Mutating a minibinder against an alphaproteobacterial transcriptional regulator

The surface that the binder covered on this transcriptional regulator from Alphaproteobacteria had two parts: a tryptophan-rich stretch near the C-terminus, and an adjoining patch of helix and loop dotted with charged side chains. The 92-residue binder met it with its third and fourth helices.

Target sequence: MEISRSQCPIATSLETIGDRWTLVLVRDLLAGKRKYSDFLDSPERITTSTLADRLNRMEQAGLVRKRAYQERPKRFEYTLTEKGEALLPTLQEICRWANHYMPETWKPPDWFMTRKPA

Starting binder: SKVEELSELIEELEEIKREAEREGASEEGKEKALDIIERVKEILKDNPEVSNKFASGLDFARSAIKNVGAAPEYIEGLIDVVKKAREKVRNQ

Predicted structure:
Amino acid sequence: MEISRSQCPIATSLETIGDRWTLVLVRDLLAGKRKYSDFLDSPERITTSTLADRLNRMEQAGLVRKRAYQERPKRFEYTLTEKGEALLPTLQEICRWANHYMPETWKPPDWFMTRKPA
Amino acid sequence: SKVEELSELIEELEEIKREAEREGASEEGKEKALDIIERVKEILKDNPEVSNKFASGLDFARSAIKNVGAAPEYIEGLIDVVKKAREKVRNQ
């Protein structure tokens, strides 16, 4: 069991989603990205080593599941779990906050902002 | 002008959306929408302020259309991003 610095749900959640990449990858998965090459295409330009580390941590945290689609070399597809999908409202609120206080950020489309978790 | 070029692409996207509303998402509509995204990027490439601001929004729209399909709501989301990029170009 991973114990955060306290029993605070904010502090505890940051041990899983508090880095620069995890929520960006959740965004990408919600937009249908599944394979390594899909994630590497994102404009934030995640490195291969960081992507590998983050996807592994997300799997261990129960945010994604992976499925092998090739064995030599072994390659995986990733999808969000129910736990991972449940981060959608969190992302929507981050976007609202960012769009209000940092108006240079682009505004997500209505389909994303009104979407409900599966 | 860049504004006129973007306006023409918005009109093409509106037509794709209307076709998807009448007949459902199609592979042809998806291919056209993805082509339009690349043409938007080309129009904006010499304007790094606008290009950089909308890169993630265009990538998000492209991913939804490519990976899920050219449903009307995804095309509408792309139209919205391109309209906002056009306004930014217009105001420079």

All structures and outcomes here were computed, and none was checked by experiment. Each trial mutated the best binder so far, called the reference, and was compared with it.

1. The mutation K84Q replaced a lysine on binder helix 4 that only grazed the target's Lys107. It was predicted to be highly beneficial for binding, and the variant became the reference. Gln84 lay against Lys107 and hydrogen-bonded to its backbone, while the binder's Arg62 gained a salt bridge to the target's Asp41, which also drew near the binder's Asp59. A neutral amide probably suited this spot by bonding to the backbone without bringing two positive charges together.

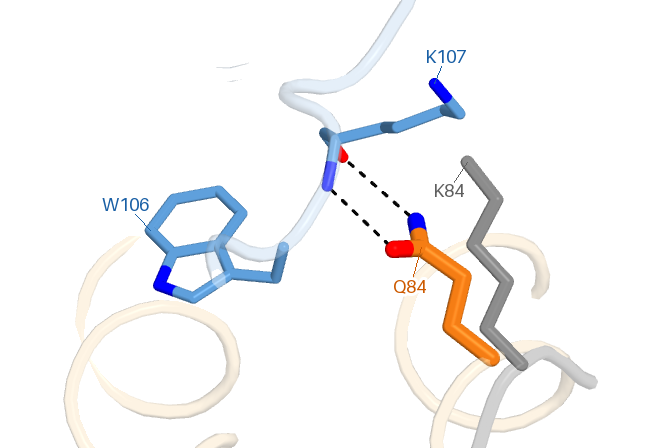
K84Q beside target Trp106 and Lys107, with the old side chain gray, the new one orange and the target's residues blue. These views use one predicted model apiece and draw its polar contacts as dashes; only those that persist from model to model count as bonds in the text.

2. Y74F and K88Y changed two residues on helix 4, which had respectively touched the target's Trp111 and formed a salt bridge with its Glu104. Set against the reference, the variant had inferior predicted binding. Phe74 still met Trp111, but Tyr88 found no lasting partner. The lost salt bridge was a plausible cause, though the missing hydroxyl at 74 could also have mattered.

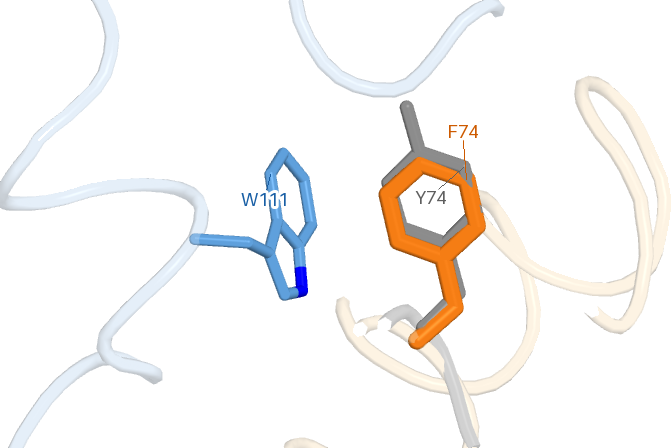
Y74F with target Trp111.

3. G57P and Q84G were made together, altering a helix 3 glycine that brushed the target's Trp106 and the glutamine bonded to its Lys107. The computed outcome was a steep decline. Pro57 reached Trp106, but Gly84 lost hold of the target, and the binder's Lys53 and Phe54 no longer rested on target Glu104 and Trp106. Proline and glycine both tend to destabilize helices, so either mutation could have contributed.

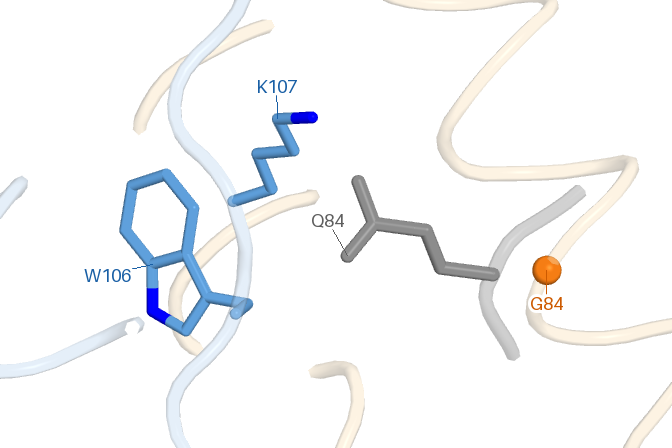
Q84G with target Trp106 and Lys107.

4. G57L put a leucine at that same glycine beside the target's Trp106. Introducing it lowered the predicted affinity. Leu57 touched target Trp106 and Pro109, but the binder's Ser56 and Phe60 lost their packing against Trp106. The glycine apparently left room for the tryptophan to settle against the helix, and filling that room displaced better contacts.

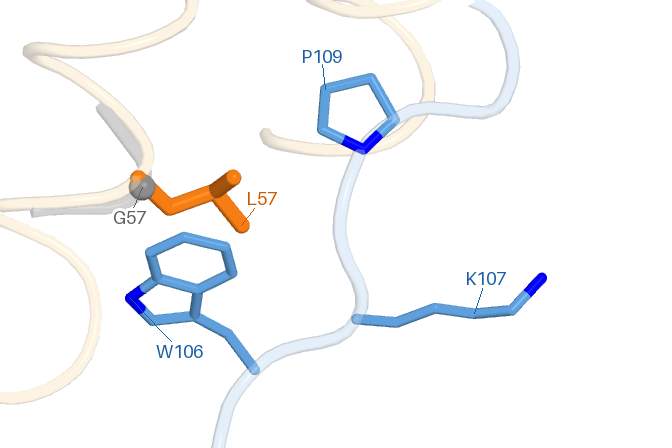
G57L with target Trp106, Lys107 and Pro109.

5. Q84E exchanged the amide bonded to the backbone of the target's Lys107 for a carboxylate of nearly identical shape. Its modelled effect was to weaken binding greatly. Glu84 kept both the hydrogen bond and the packing, so the contacts did not explain the drop. Perhaps a charge was costly to shield from water here; an acid certainly brought no predicted benefit from the neighboring lysine.

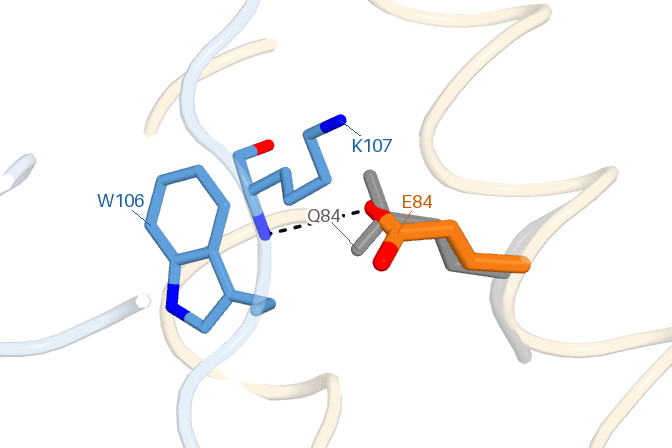
Q84E with target Trp106 and Lys107.

6. A55I enlarged a helix 3 alanine that skimmed the target's Pro43, and K88I replaced the lysine paired with its Glu104. With both built in, the binder was predicted to be a looser partner. Ile55 made fuller contact with Pro43, while Ile88 had no consistent contact. As in trial 2, losing the salt bridge accompanied a decline, although a second mutation again clouded the inference.

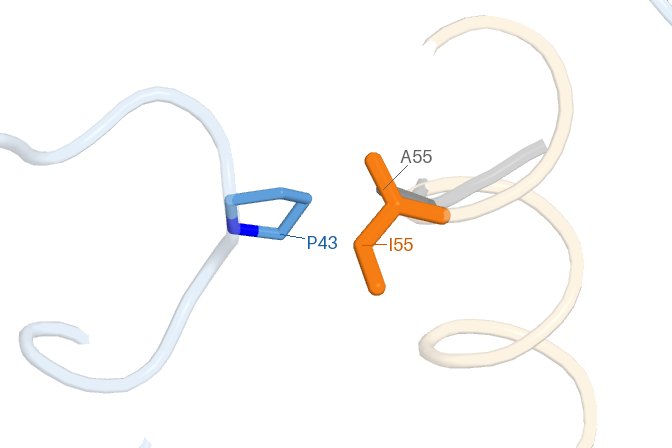
A55I with target Pro43.

7. S63T added a methyl group to a helix 3 serine lying against the target's Ala31 and Lys33. This was predicted to be detrimental to binding. Thr63 also reached target Gly32, whose backbone gained a hydrogen bond from the binder's Asn67. However, binder Ala64 lost its backbone hydrogen bond to target Ala31, and binder Arg62 its salt bridge to Asp41. The branched side chain probably shifted the helix against this loop.

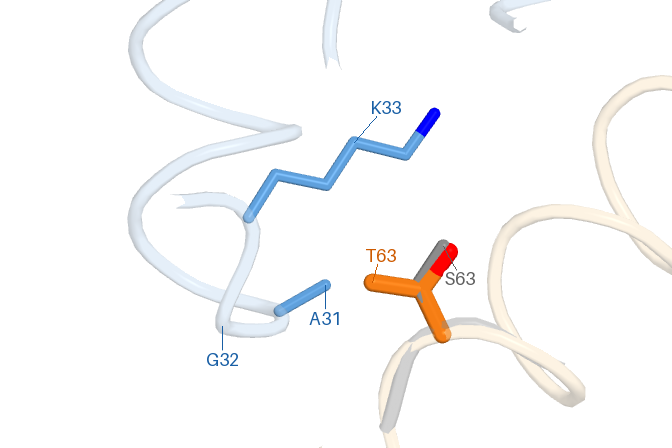
S63T with target Ala31, Gly32 and Lys33.

8. K53F and D59E both fell on helix 3. Binder Lys53 had held the target's Glu104 by a salt bridge and a backbone hydrogen bond; binder Asp59 had paired with target Lys33 and touched Pro43, close to the acidic Asp28 and Asp41. The variant's computed binding fell below the reference's. Phe53 spread over target Glu104, Thr105 and Trp106 without the polar bonds, while Glu59 kept its salt bridge and cleared the nearby acids. That made position 53 the likelier culprit, though neither mutation was tried alone.

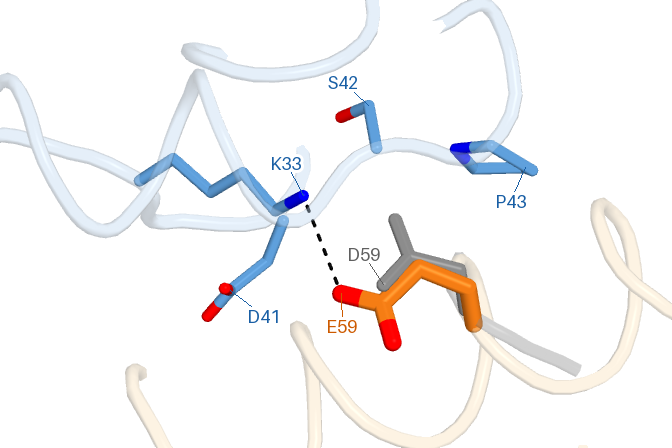
D59E with target Lys33, Asp41, Ser42 and Pro43.

9. G57D and R62Q changed the glycine next to the target's Trp106 and the arginine that bridged to its Asp41 while sitting near its Lys33. The predicted result was a severe decline. The binder could not be placed reliably on the target, leaving no contacts to interpret. Crowding a charge against the tryptophan and losing the salt bridge were both candidate causes.

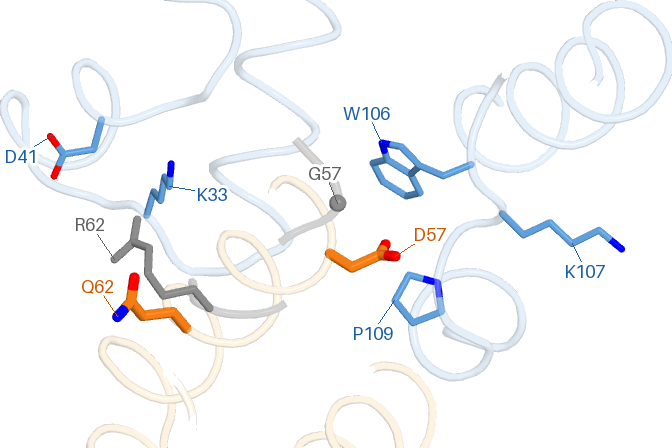
G57D and R62Q with target Lys33, Asp41, Trp106, Lys107 and Pro109.

10. R62Q was then made alone, removing the arginine paired with the target's Asp41. It kept the predicted affinity about the same, and the reference was retained. Gln62 made no persistent contact, and binder Ala64 lost its backbone bond to target Ala31. The salt bridge seemed dispensable, perhaps because repulsion from target Lys33 had offset it. This pointed to G57D as the main problem in trial 9.

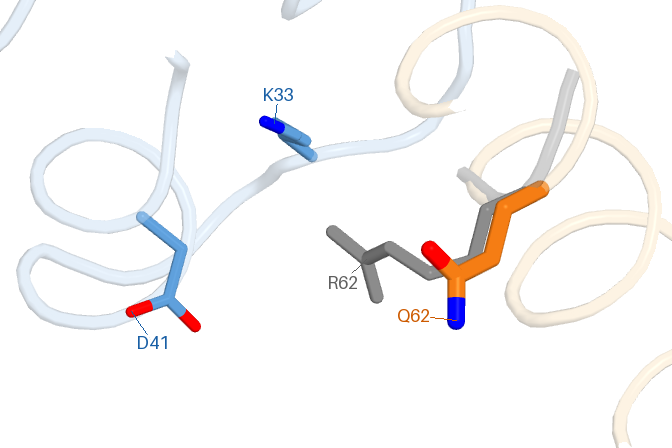
R62Q with target Lys33 and Asp41.

11. S63Y enlarged the serine against the target's Ala31 and Lys33, and Q84D put a shorter, acidic residue in place of the glutamine at its Lys107. Together they weakened modelled binding sharply. Tyr63 left Ala31, lying against target Lys33 and Asp38 and hydrogen-bonding to Asp41, while Asp84 hardly reached Lys107. Both positions had already proved sensitive, so the blame could not be divided.

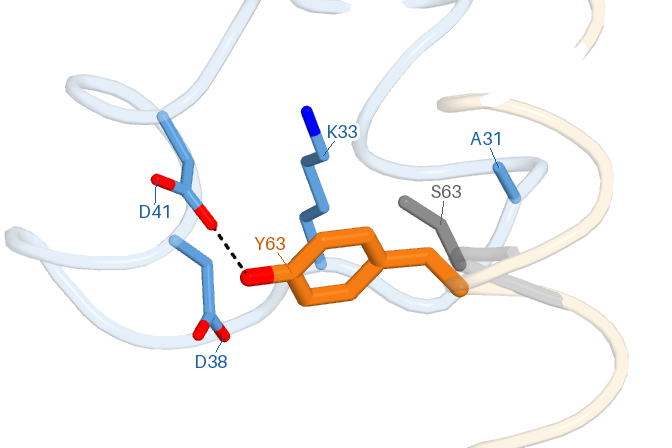
S63Y with target Ala31, Lys33, Asp38 and Asp41.

12. I37V trimmed a helix 2 residue with no regular target contact, and K53Q replaced the lysine bound to the target's Glu104. The variant was predicted to be a tighter partner and became the reference, carrying both mutations forward. Val37 stayed out of the interface. Gln53 kept the packing and backbone bond to Glu104, and traded the salt bridge for a side-chain hydrogen bond. An amide may have satisfied this loop at a lower cost in desolvation, though an indirect contribution from Val37 remained possible.

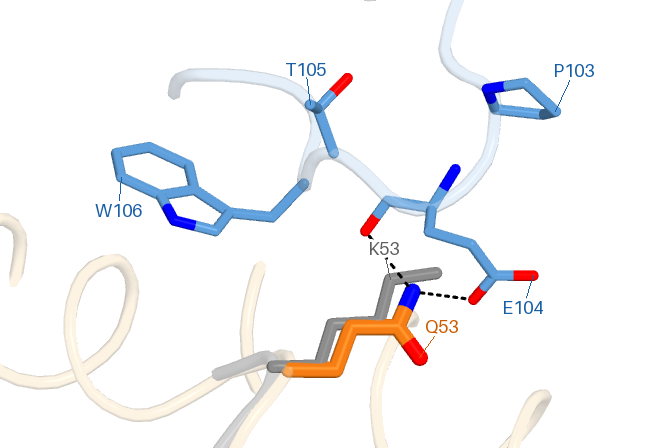
K53Q with target Pro103, Glu104, Thr105 and Trp106.

13. S63M and V68S altered two helix 3 residues, the serine now touching only the target's Lys33 and a valine at the fringe of its Ala31 and Gly32. The pair was predicted to harm binding. Met63 gained no partner beyond Lys33, and Ser68 fell out of contact. Extra bulk at 63 or lost hydrophobic surface at 68 could have been responsible.

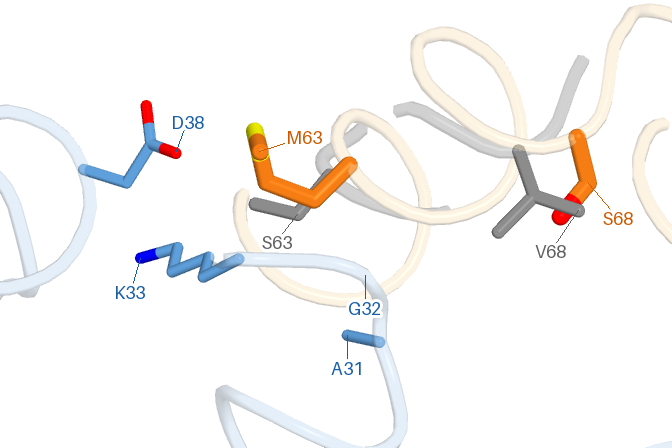
S63M and V68S with target Ala31, Gly32, Lys33 and Asp38.

14. S56V replaced a helix 3 serine hydrogen-bonded to the target's Trp106, and D59H the aspartate paired with its Lys33. Predicted binding was essentially indistinguishable from that of the reference, which stayed. Val56 lost the hydrogen bond but nestled among target Pro43, Glu44 and Trp106. His59 hydrogen-bonded to Lys33 and the backbone of target Asp41, and touched Ser42 and Pro43. New packing and relief from the nearby acids may have balanced the lost bonds.

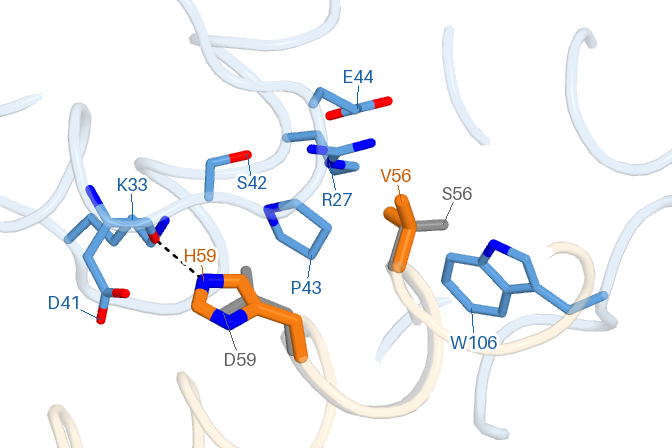
S56V and D59H with target Lys33, Asp41, Ser42, Pro43, Glu44 and Trp106.

15. S63V made the serine beside the target's Lys33 branched and nonpolar. The computed outcome was a decline. Val63 touched target Ala31 as well as Lys33, and binder Ser56 reached target Pro43, so lost contacts did not account for it. Since threonine also fared worse, with its hydroxyl intact, branching or bulk seemed a likelier cause than polarity.

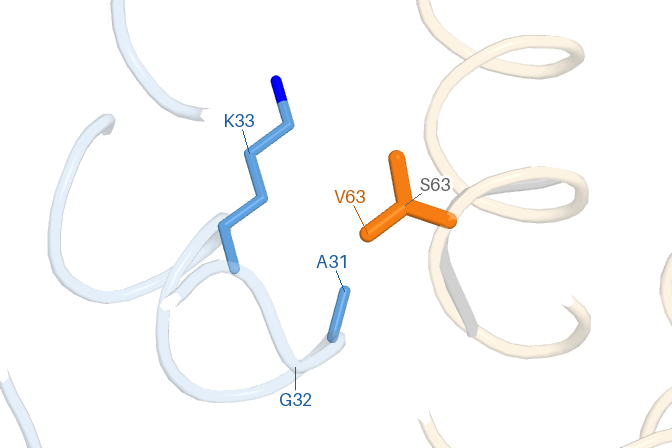
S63V with target Ala31, Gly32 and Lys33.

16. F60H changed the helix 3 phenylalanine enclosed by the target's Arg27, Ala31, Trp106, Pro109, Trp111 and Phe112, while Y74L changed the tyrosine against Trp111. Introducing them lowered predicted affinity drastically. Leu74 still met Trp111, but His60 kept only its aromatic neighbors, and binder Ser56 stopped packing against Trp106. A smaller, polar ring probably filled this largely hydrophobic pocket poorly, although Y74L may have shared the cost.

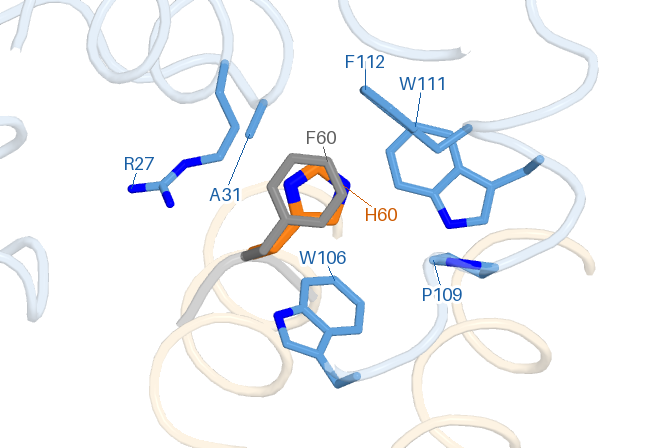
F60H with target Arg27, Ala31, Trp106, Pro109, Trp111 and Phe112.

17. R62M and S63P replaced the neighbors that engaged the target's Asp41 and Lys33, respectively. They weakened binding greatly in the prediction. Met62 had no stable partner, Pro63 pressed against target Ala31, Gly32 and Lys33, and binder Asn67 lost contact with Gly32. Because losing the arginine had been tolerated in trial 10, a proline distorting helix 3 was the more probable cause.

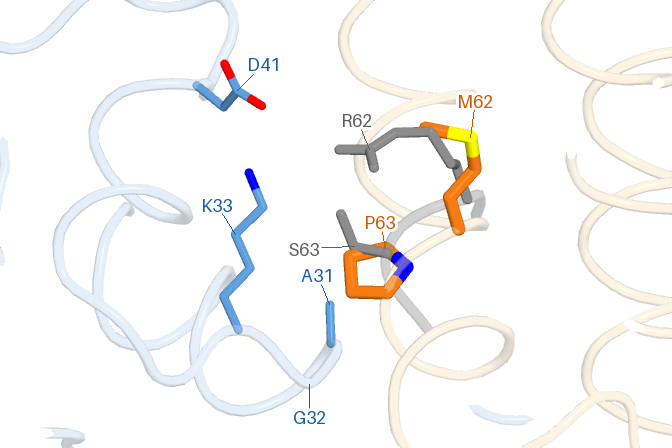
R62M and S63P with target Ala31, Gly32, Lys33 and Asp41.

18. F54A removed a helix 3 ring that rested on the target's Trp106. This left the binder a looser partner in the model. Ala54 did not reach the target, and binder Gln53 lost its packing and backbone bond to target Glu104. Binder Gln84 now touched Trp106 and binder Lys88 bonded to the Glu104 backbone, but apparently neither compensated. The ring likely both covered the tryptophan and steadied the adjacent contacts.

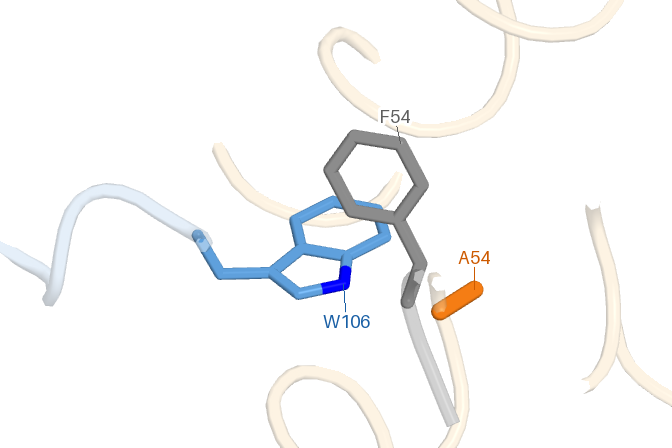
F54A with target Trp106.

The best design overall came from trial 12 and carried I37V, K53Q and K84Q. Its interface was confidently modelled, and its predicted binding was far better than the starting binder's.

Final binder: SKVEELSELIEELEEIKREAEREGASEEGKEKALDIVERVKEILKDNPEVSNQFASGLDFARSAIKNVGAAPEYIEGLIDVVKQAREKVRNQ

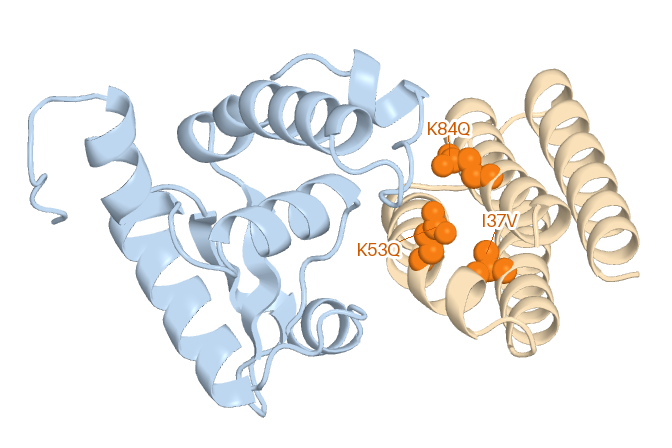
The whole final complex, with the target pale blue, the binder pale orange and side chains differing from the start as orange spheres.

For this target, the predictions favored an aromatic center: binder Phe60 in the pocket lined by target Trp106, Pro109, Trp111 and Phe112, with binder Phe54 on Trp106 and Tyr74 on Trp111. The evidence was direct for Phe54 and came from paired mutations for the other two. Small residues were preferred nearby, with binder Gly57 leaving room for Trp106 and Ser63 fitting against the target's Ala31–Lys33 segment.

Along the target's Glu104–Lys107 loop, the predictions favored neutral hydrogen-bonding amides, clearly at binder position 84 and probably at 53, with binder Lys88 apparently worth keeping for its salt bridge to Glu104. Binder position 62 tolerated glutamine, and positions 56 and 59 accepted a joint replacement. They disfavored acids at 84, added bulk at 57 or 63, and probably prolines within helix 3, even where the new side chain touched more of the target.